Side-chain swaps in a minibinder against inorganic diphosphatase

The target was inorganic diphosphatase from Thermaceae.

Target sequence: MRAKMLVEWSLGTAERYSWDGERLVPKEPPWRPEWGLAPVNYGLIPGYHNPADHDTLDAIWAGREPVPVGSWLEGEVLGMIWVSDGDHKIILGHPQNLSDLDLGVLWQWFRKRQPRLASAEEAEAFVRSL

Starting binder sequence: SKERERLLRKLKKDIKKVKPYYIRRMGGRASPEAIRLMGKFLKDEADDADIRRFYDLMEEDAPYLYGGTPATNKLVSSVLITTVILINLQ

The two are predicted to dock like this:
């Protein structure tokens, strides 16, 4: 499965944005003390609604390079960060880049939400269910 | 494929280290089936069904395996990622 994401928070930056359906606006509060800087290129997949948080489906880009806020990225669904509250994060990228994820940092980021790494098959099933 | 064989060799190397850690960390919670599957990887006998089953068991146990040291957390993460990549190739 291929999908397209909008980058809302660029890897290694403090400045987080939210897409409101028309534009990117600064997210408030901009961050939590335990996270500091963005651990990944983070954003959303337009056209999918996650009922768990009444918000657009969230996505993480697999890769080591910062991508500017407002960029569009297209890639494969490589897997999913499953979380206990149902606000799962789809992992997008090129298949060879899945190993570039720093799971130790991601597990610290999601430490209160019982994170698990789900396969591409599980991620695709979740996306199709929305 | 060459990529699948490379990943299986990488997973085997990681399993040599993770198996003693898994047994020590899990104690009475250790899955005999997970230990048997680790043995199959070490003998180059794991098939696609074994990879999927091993993934399920390790994901279930992951909350108990994290929290050791930075080195053991890295090892657990490497096993989970490598196993998921192998599943995605199926």
């Amino acid at each position: 499965m291929r999908a397209k994401m909008l980058v809302e928070w660029s890897l290694g930056t403090a400045e987080r944005y939210s897409w409101d359906g028309e534009r990117l606006v600064p997210k408030e509060p901009p961050w939590r003390p335990e996270w500091g800087l963005a651990p990944v290129n983070y954003g959303l997949i337009p056209g999918y609604h996650n009922p768990a948080d009444h918000d657009t489906l969230d996505a993480i880009w697999a890769g080591r390079e910062p991508v500017p806020v407002g960029s569009w990225l297209e890639g494969e669904v490589l897997g999913m960060i499953w979380v206990s509250d149902g606000d799962h994060k789809i992992i997008l990228g090129h298949p060879q880049n899945l190993s570039d994820l720093d799971l130790g940092v991601l597990w610290q980021w999601f430490r209160k939400r019982q994170p698990r790494l789900a396969s591409a098959e599980e991620a695709e099933a979740f996306v199709r269910s929305l | 494929s060459k990529e699948r064989e490379r990943l299986l060799r990488k997973l085997k190397k990681d399993i040599k280290k993770v198996k003693p850690y898994y047994i020590r960390r899990m104690g009475g919670r250790a899955s005999p089936e997970a230990i048997r599957l680790m043995g199959k990887f070490l003998k180059d006998e794991a098939d696609d069904a074994d990879i999927r089953r091993f993934y399920d068991l390790m994901e279930e146990d992951a909350p108990y395996l994290y929290g050791g040291t930075p080195a053991t957390n890295k090892l657990v993460s490497s096993v989970l990622i490598t196993t998921v990549i192998l599943i995605n190739l199926q």

All structures and binding outcomes here were predicted by computer, and none was measured.

The first step, Y66F in a binder loop, increased predicted affinity for the target. Tyrosine had rested against target W107, whereas phenylalanine also reached L103 and G104. In binder helix 4, S77 gained a hydrogen bond to the backbone of target L103, while L80 and I81 met target L103 and L101, respectively. Removing the hydroxyl probably let the ring settle into this nonpolar patch. The variant became the baseline, the best design so far, against which the next swap was judged.

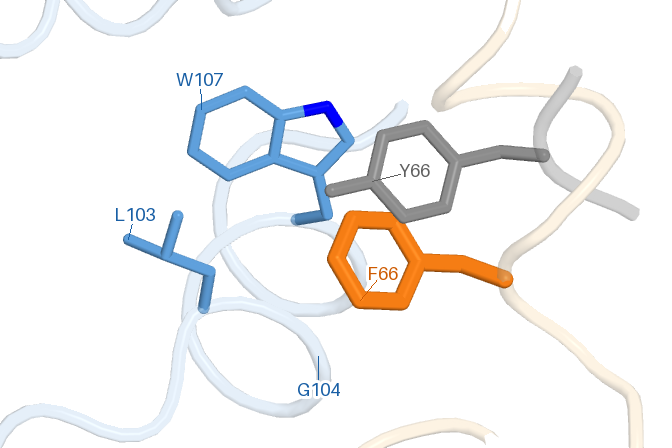
Binder Y66F beside target L103, G104 and W107, with the old side chain in gray, the new one in orange and target residues in blue. The close-ups each come from a single predicted structure, whose polar contacts are dashed; the discussion ignores those that don't recur across predictions.

In the R52H variant, the modelled interaction with the target was weakened. Binder R52, in helix 3, had formed a salt bridge with target E121 in the starting design, though it only grazed that residue in the baseline. Histidine made no stable contact, and binder N88 stopped packing against target A120. The long, positive arginine may have offered an attraction to E121 that a shorter, mostly neutral histidine could not. R52 stayed.

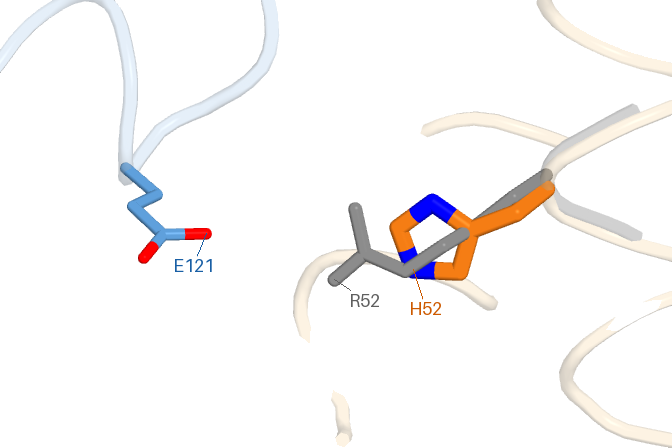
Binder R52H with target E121.

Predicted affinity for E59I, also in helix 3, was essentially unaltered. Glutamate had lain against target R116 and hydrogen-bonded to the backbone of L117. Isoleucine touched both but lacked the bond. Elsewhere, binder A62 met target W107, and binder N88 lost its packing on target A120. The gains and losses seemed to cancel, and the swap was not kept.

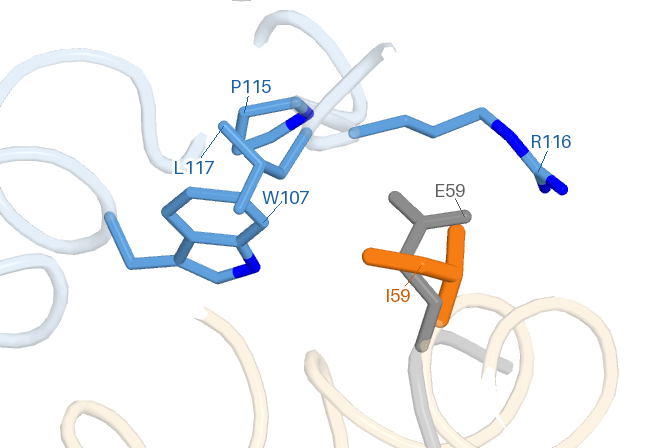
Binder E59I with target W107, P115, R116 and L117.

Relative to the baseline, V84S made the design a poorer binder in the prediction. Valine, in helix 4, had packed against target L117, which the smaller, polar serine hardly reached. Hydrogen bonds to the target backbone also disappeared, from binder E59 to L117 and from binder N88 to L78 and A120. This suggested that the hydrophobic contact helped hold those polar groups in position. V84 was retained.

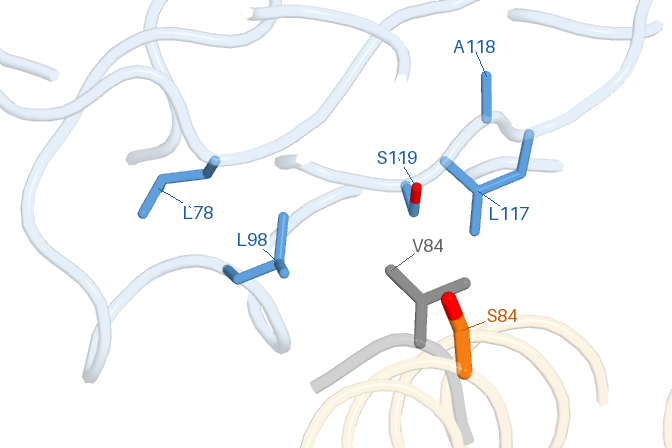
Binder V84S with target L78, L98, L117, A118 and S119.

The L80M variant was predicted to engage the target about as strongly as the baseline did. Both side chains leaned from helix 4 onto target L103, and binder A62 picked up a contact with target W107. Methionine, flexible and similar in bulk, apparently did the same hydrophobic job as leucine. The baseline kept L80.

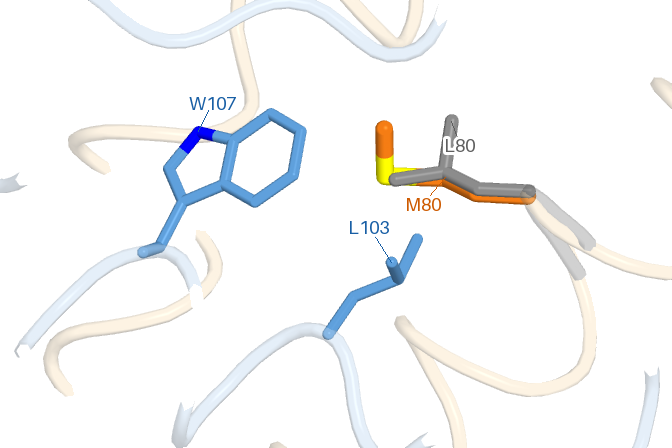
Binder L80M with target L103 and W107.

With E59N, predicted binding improved greatly. Asparagine preserved the contact with target R116 and the hydrogen bond to the L117 backbone, and it also packed against L117. Binder Y55 gained hydrogen bonds to target E122 and the S119 backbone, and binder A62 met target W107, although binder I81 parted from target L101. Where isoleucine had traded the bond for packing, this short, neutral amide supplied both, which may have seated helix 3 better. E59N joined Y66F in the baseline.

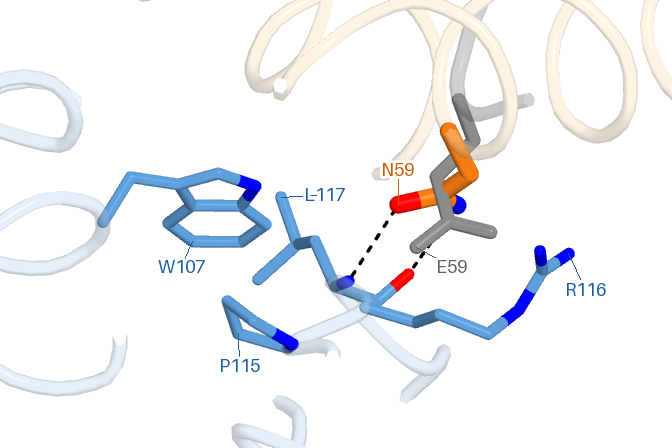
Binder E59N with target W107, P115, R116 and L117.

Within helix 4 of the binder, N88H sharply decreased computed affinity. Asparagine had hydrogen-bonded to the backbone of target L78 and A120 while packing against A120. Histidine kept only the packing, and binder Y55 lost its bond to target S119. Backbone groups have little freedom to adjust, so the bulkier ring probably could not reproduce the amide's bonding geometry. The swap was dropped.

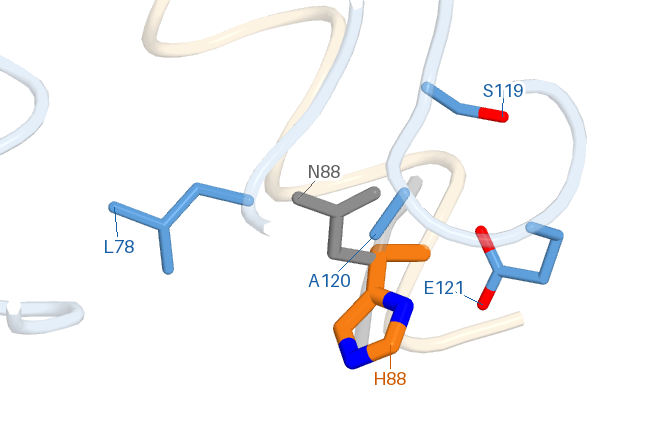
Binder N88H with target L78, S119, A120 and E121.

In the I23K variant, the predicted interaction was preserved. This position lay in binder helix 1, where neither isoleucine nor lysine held a lasting contact with the target. Distance from the interface likely explained why even a change from hydrophobic to charged mattered so little. I23 remained.

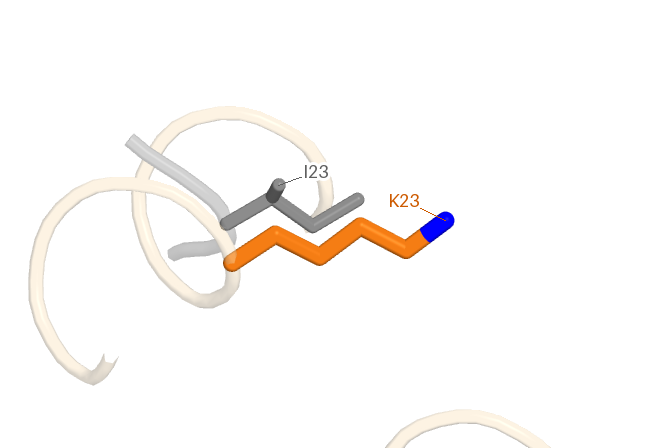
Binder I23K, with no target residue near enough to be drawn.

For D56E, modelled affinity was about the same as the baseline's. Aspartate, in helix 3, had only brushed target R116, and glutamate found no consistent partner. The swap conserved the negative charge and gave up a marginal contact, so little seemed to be at stake. It was not carried forward.

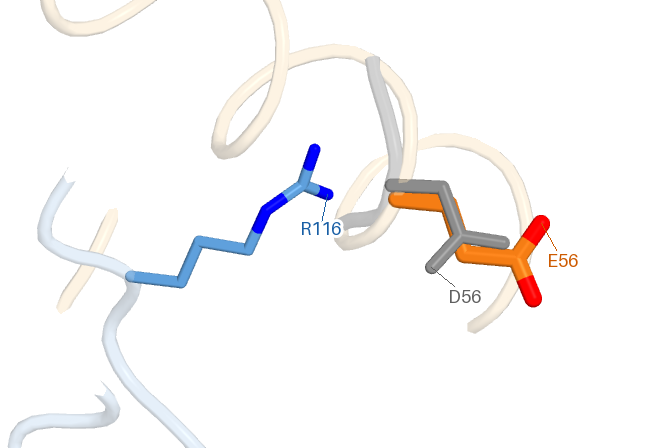
Binder D56E with target R116.

Compared with the baseline, F66S gave a far poorer predicted binder. Phenylalanine had spanned target L103, G104 and W107, but serine touched only W107, and binder N73 lost its contact with target G104. A small polar side chain presumably left much of the nonpolar patch uncovered. F66 was kept.

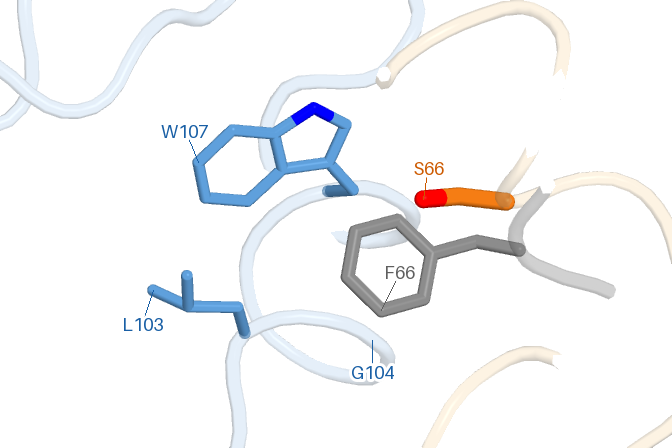
Binder F66S with target L103, G104 and W107.

The V84K variant was predicted to engage the target far less strongly than the baseline did. Valine had sat against target L117, but the lysine variant could not be placed reliably on the target, so its contacts were unknown. A long, charged side chain would plausibly be costly to bury there. Together with the serine result, this pointed to a need for a compact hydrophobic residue, and valine stayed.

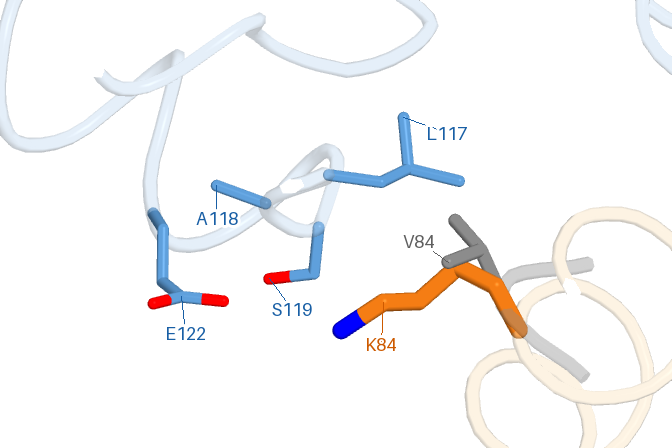
Binder V84K with target L117, A118, S119 and E122.

With N59H, computed binding weakened greatly. Yet histidine, like asparagine, packed against target R116 and L117 and bonded to the L117 backbone, and it even added target W107. Binder I81 regained target L101, while binder N73 lost target G104. These contacts did not explain so large a drop, though the ring may have been too bulky for a close fit. N59 remained.

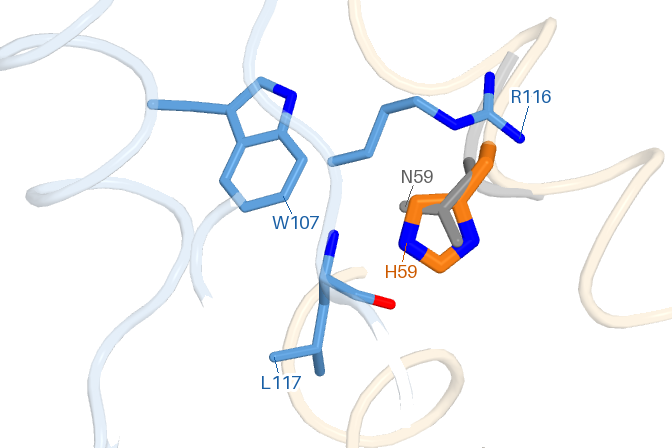
Binder N59H with target W107, R116 and L117.

The N73D swap, in binder helix 4, did not appreciably alter predicted affinity. Asparagine and aspartate have nearly the same shape, and each rested against target G104. That contact appeared indifferent to the added negative charge. The baseline was left as it was.

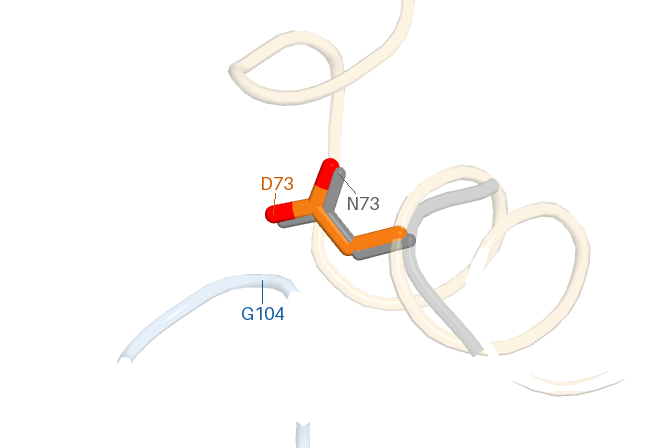
Binder N73D with target G104.

In the F66H variant, the modelled interaction was severely weakened. Histidine touched target L103, G104 and W107, as phenylalanine had. Binder P63 and I81 gained packing on target W107 and L101, respectively, and binder S77 bonded to the target G104 backbone. Meanwhile, binder Y55 lost its bond to target S119, and binder N73 left target G104. The contacts alone did not account for the result, but tyrosine, serine and histidine all carried polar groups and all trailed phenylalanine, suggesting that this patch preferred a wholly nonpolar side chain. F66 stayed.

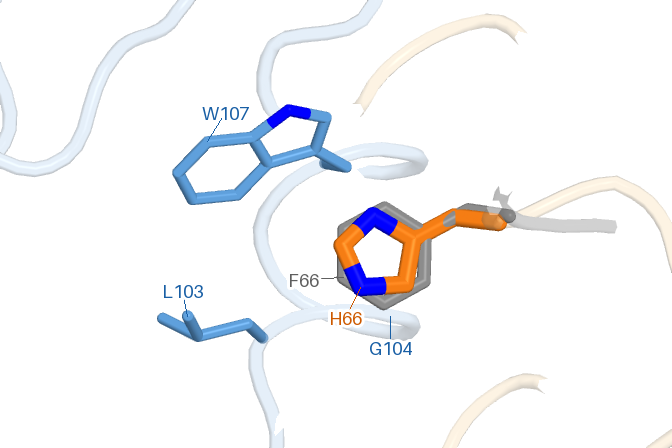
Binder F66H with target L103, G104 and W107.

Predicted affinity for A62P was compromised. Alanine and proline both packed against target W107. Binder Y55 moved a backbone hydrogen bond from target S119 to A118, binder I81 gained target L101, and binder N73 lost target G104. Proline restricts the backbone and lacks the amide hydrogen used in helical bonding, so it may have distorted this part of helix 3. The swap was set aside.

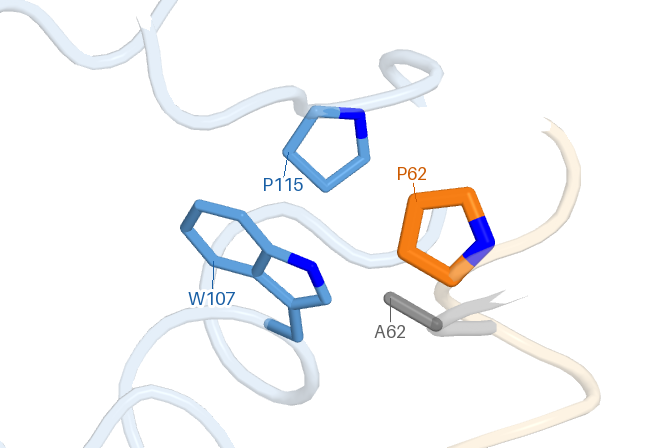
Binder A62P with target W107 and P115.

Relative to the baseline, Y55L made the design a better binder in the prediction. Tyrosine, in helix 3, had packed against target L117 and hydrogen-bonded to target E122 and the backbone of L117 and S119. Leucine merely skimmed L117, so the contacts did not explain the gain. One possibility was that tyrosine's bonds had not repaid the cost of taking polar groups out of water. Y55L entered the baseline alongside Y66F and E59N.

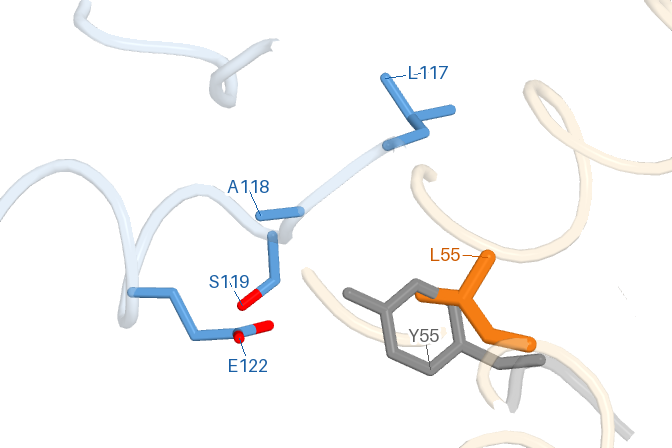
Binder Y55L with target L117, A118, S119 and E122.

The M58L variant engaged the target about as strongly as the new baseline did, according to the prediction. Neither residue at this helix 3 position kept up a contact with the target. Exchanging similar hydrophobic side chains probably left the binding face undisturbed. M58 was retained.

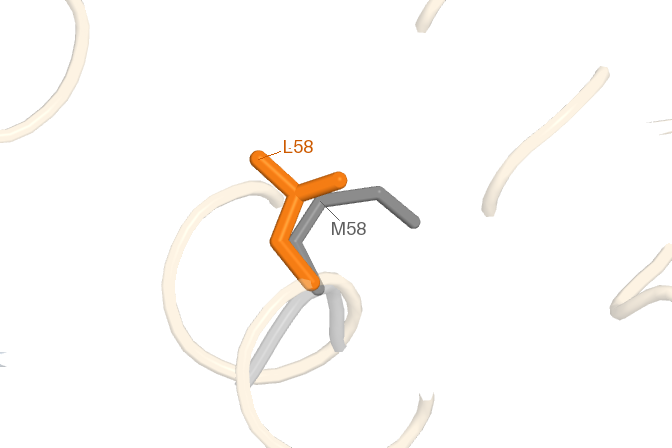
Binder M58L, with no target residue close enough to show.

With L80W, predicted binding weakened. Leucine had touched only target L103, whereas tryptophan extended to W107 and L117 as well. Since methionine had been tolerated, the likely problem was the large, rigid ring crowding the interface despite its wider reach. L80 stayed.

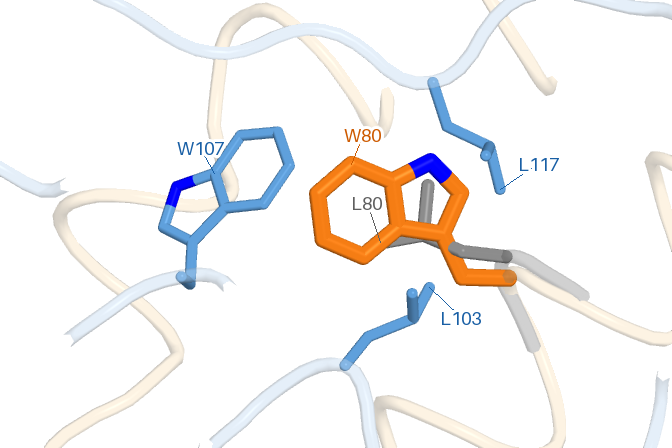
Binder L80W with target L103, W107 and L117.

The best design of the series carried Y55L, E59N and Y66F. Its predicted binding was far better than that of the starting design, and its interface was modelled with confidence.

Final binder sequence: SKERERLLRKLKKDIKKVKPYYIRRMGGRASPEAIRLMGKFLKDEADDADIRRFLDLMNEDAPYLFGGTPATNKLVSSVLITTVILINLQ

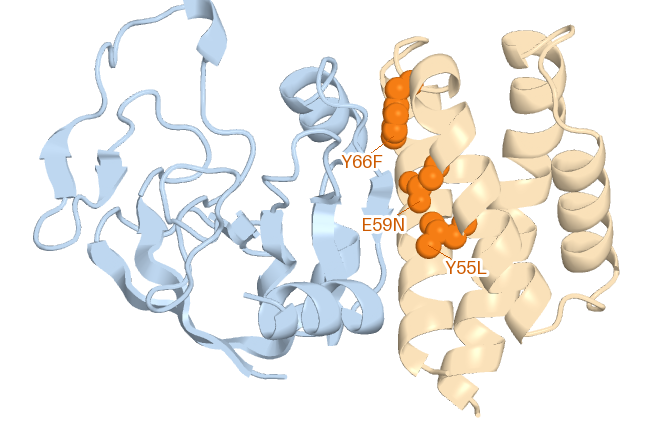
The whole final complex, with the target in pale blue, the binder in pale orange and the side chains that differ from the start as orange spheres.

Overall, the predictions favored a binder that covered the target's hydrophobic surface with nonpolar side chains of fitting size. Binder position 66 did best with phenylalanine over target L103, G104 and W107, and position 62 preferred alanine to proline beside that same tryptophan. Binder position 84 favored compact valine against target L117, while position 80 accepted leucine or methionine against target L103. Binder S77, I81 and I85 completed the contact with the target stretch from L98 to L103, although they were never varied.

Around that surface, the predictions favored small neutral amides that bonded to the target backbone: binder N59 to target L117, and binder N88 to target L78 and A120. Arginine was preferred at binder position 52, where it formed a salt bridge with target E121 in the final model. Leucine beat tyrosine at binder position 55 despite making little contact, and the swaps tried at positions 23, 56, 58 and 73 made little difference.

The choices to avoid in the binder, by these predictions, were polar side chains at 66, polar or charged ones at 84, histidine at 52, 59 or 88, proline at 62 and tryptophan at 80. A side chain's size and polarity appeared to matter more than how much of the target it touched.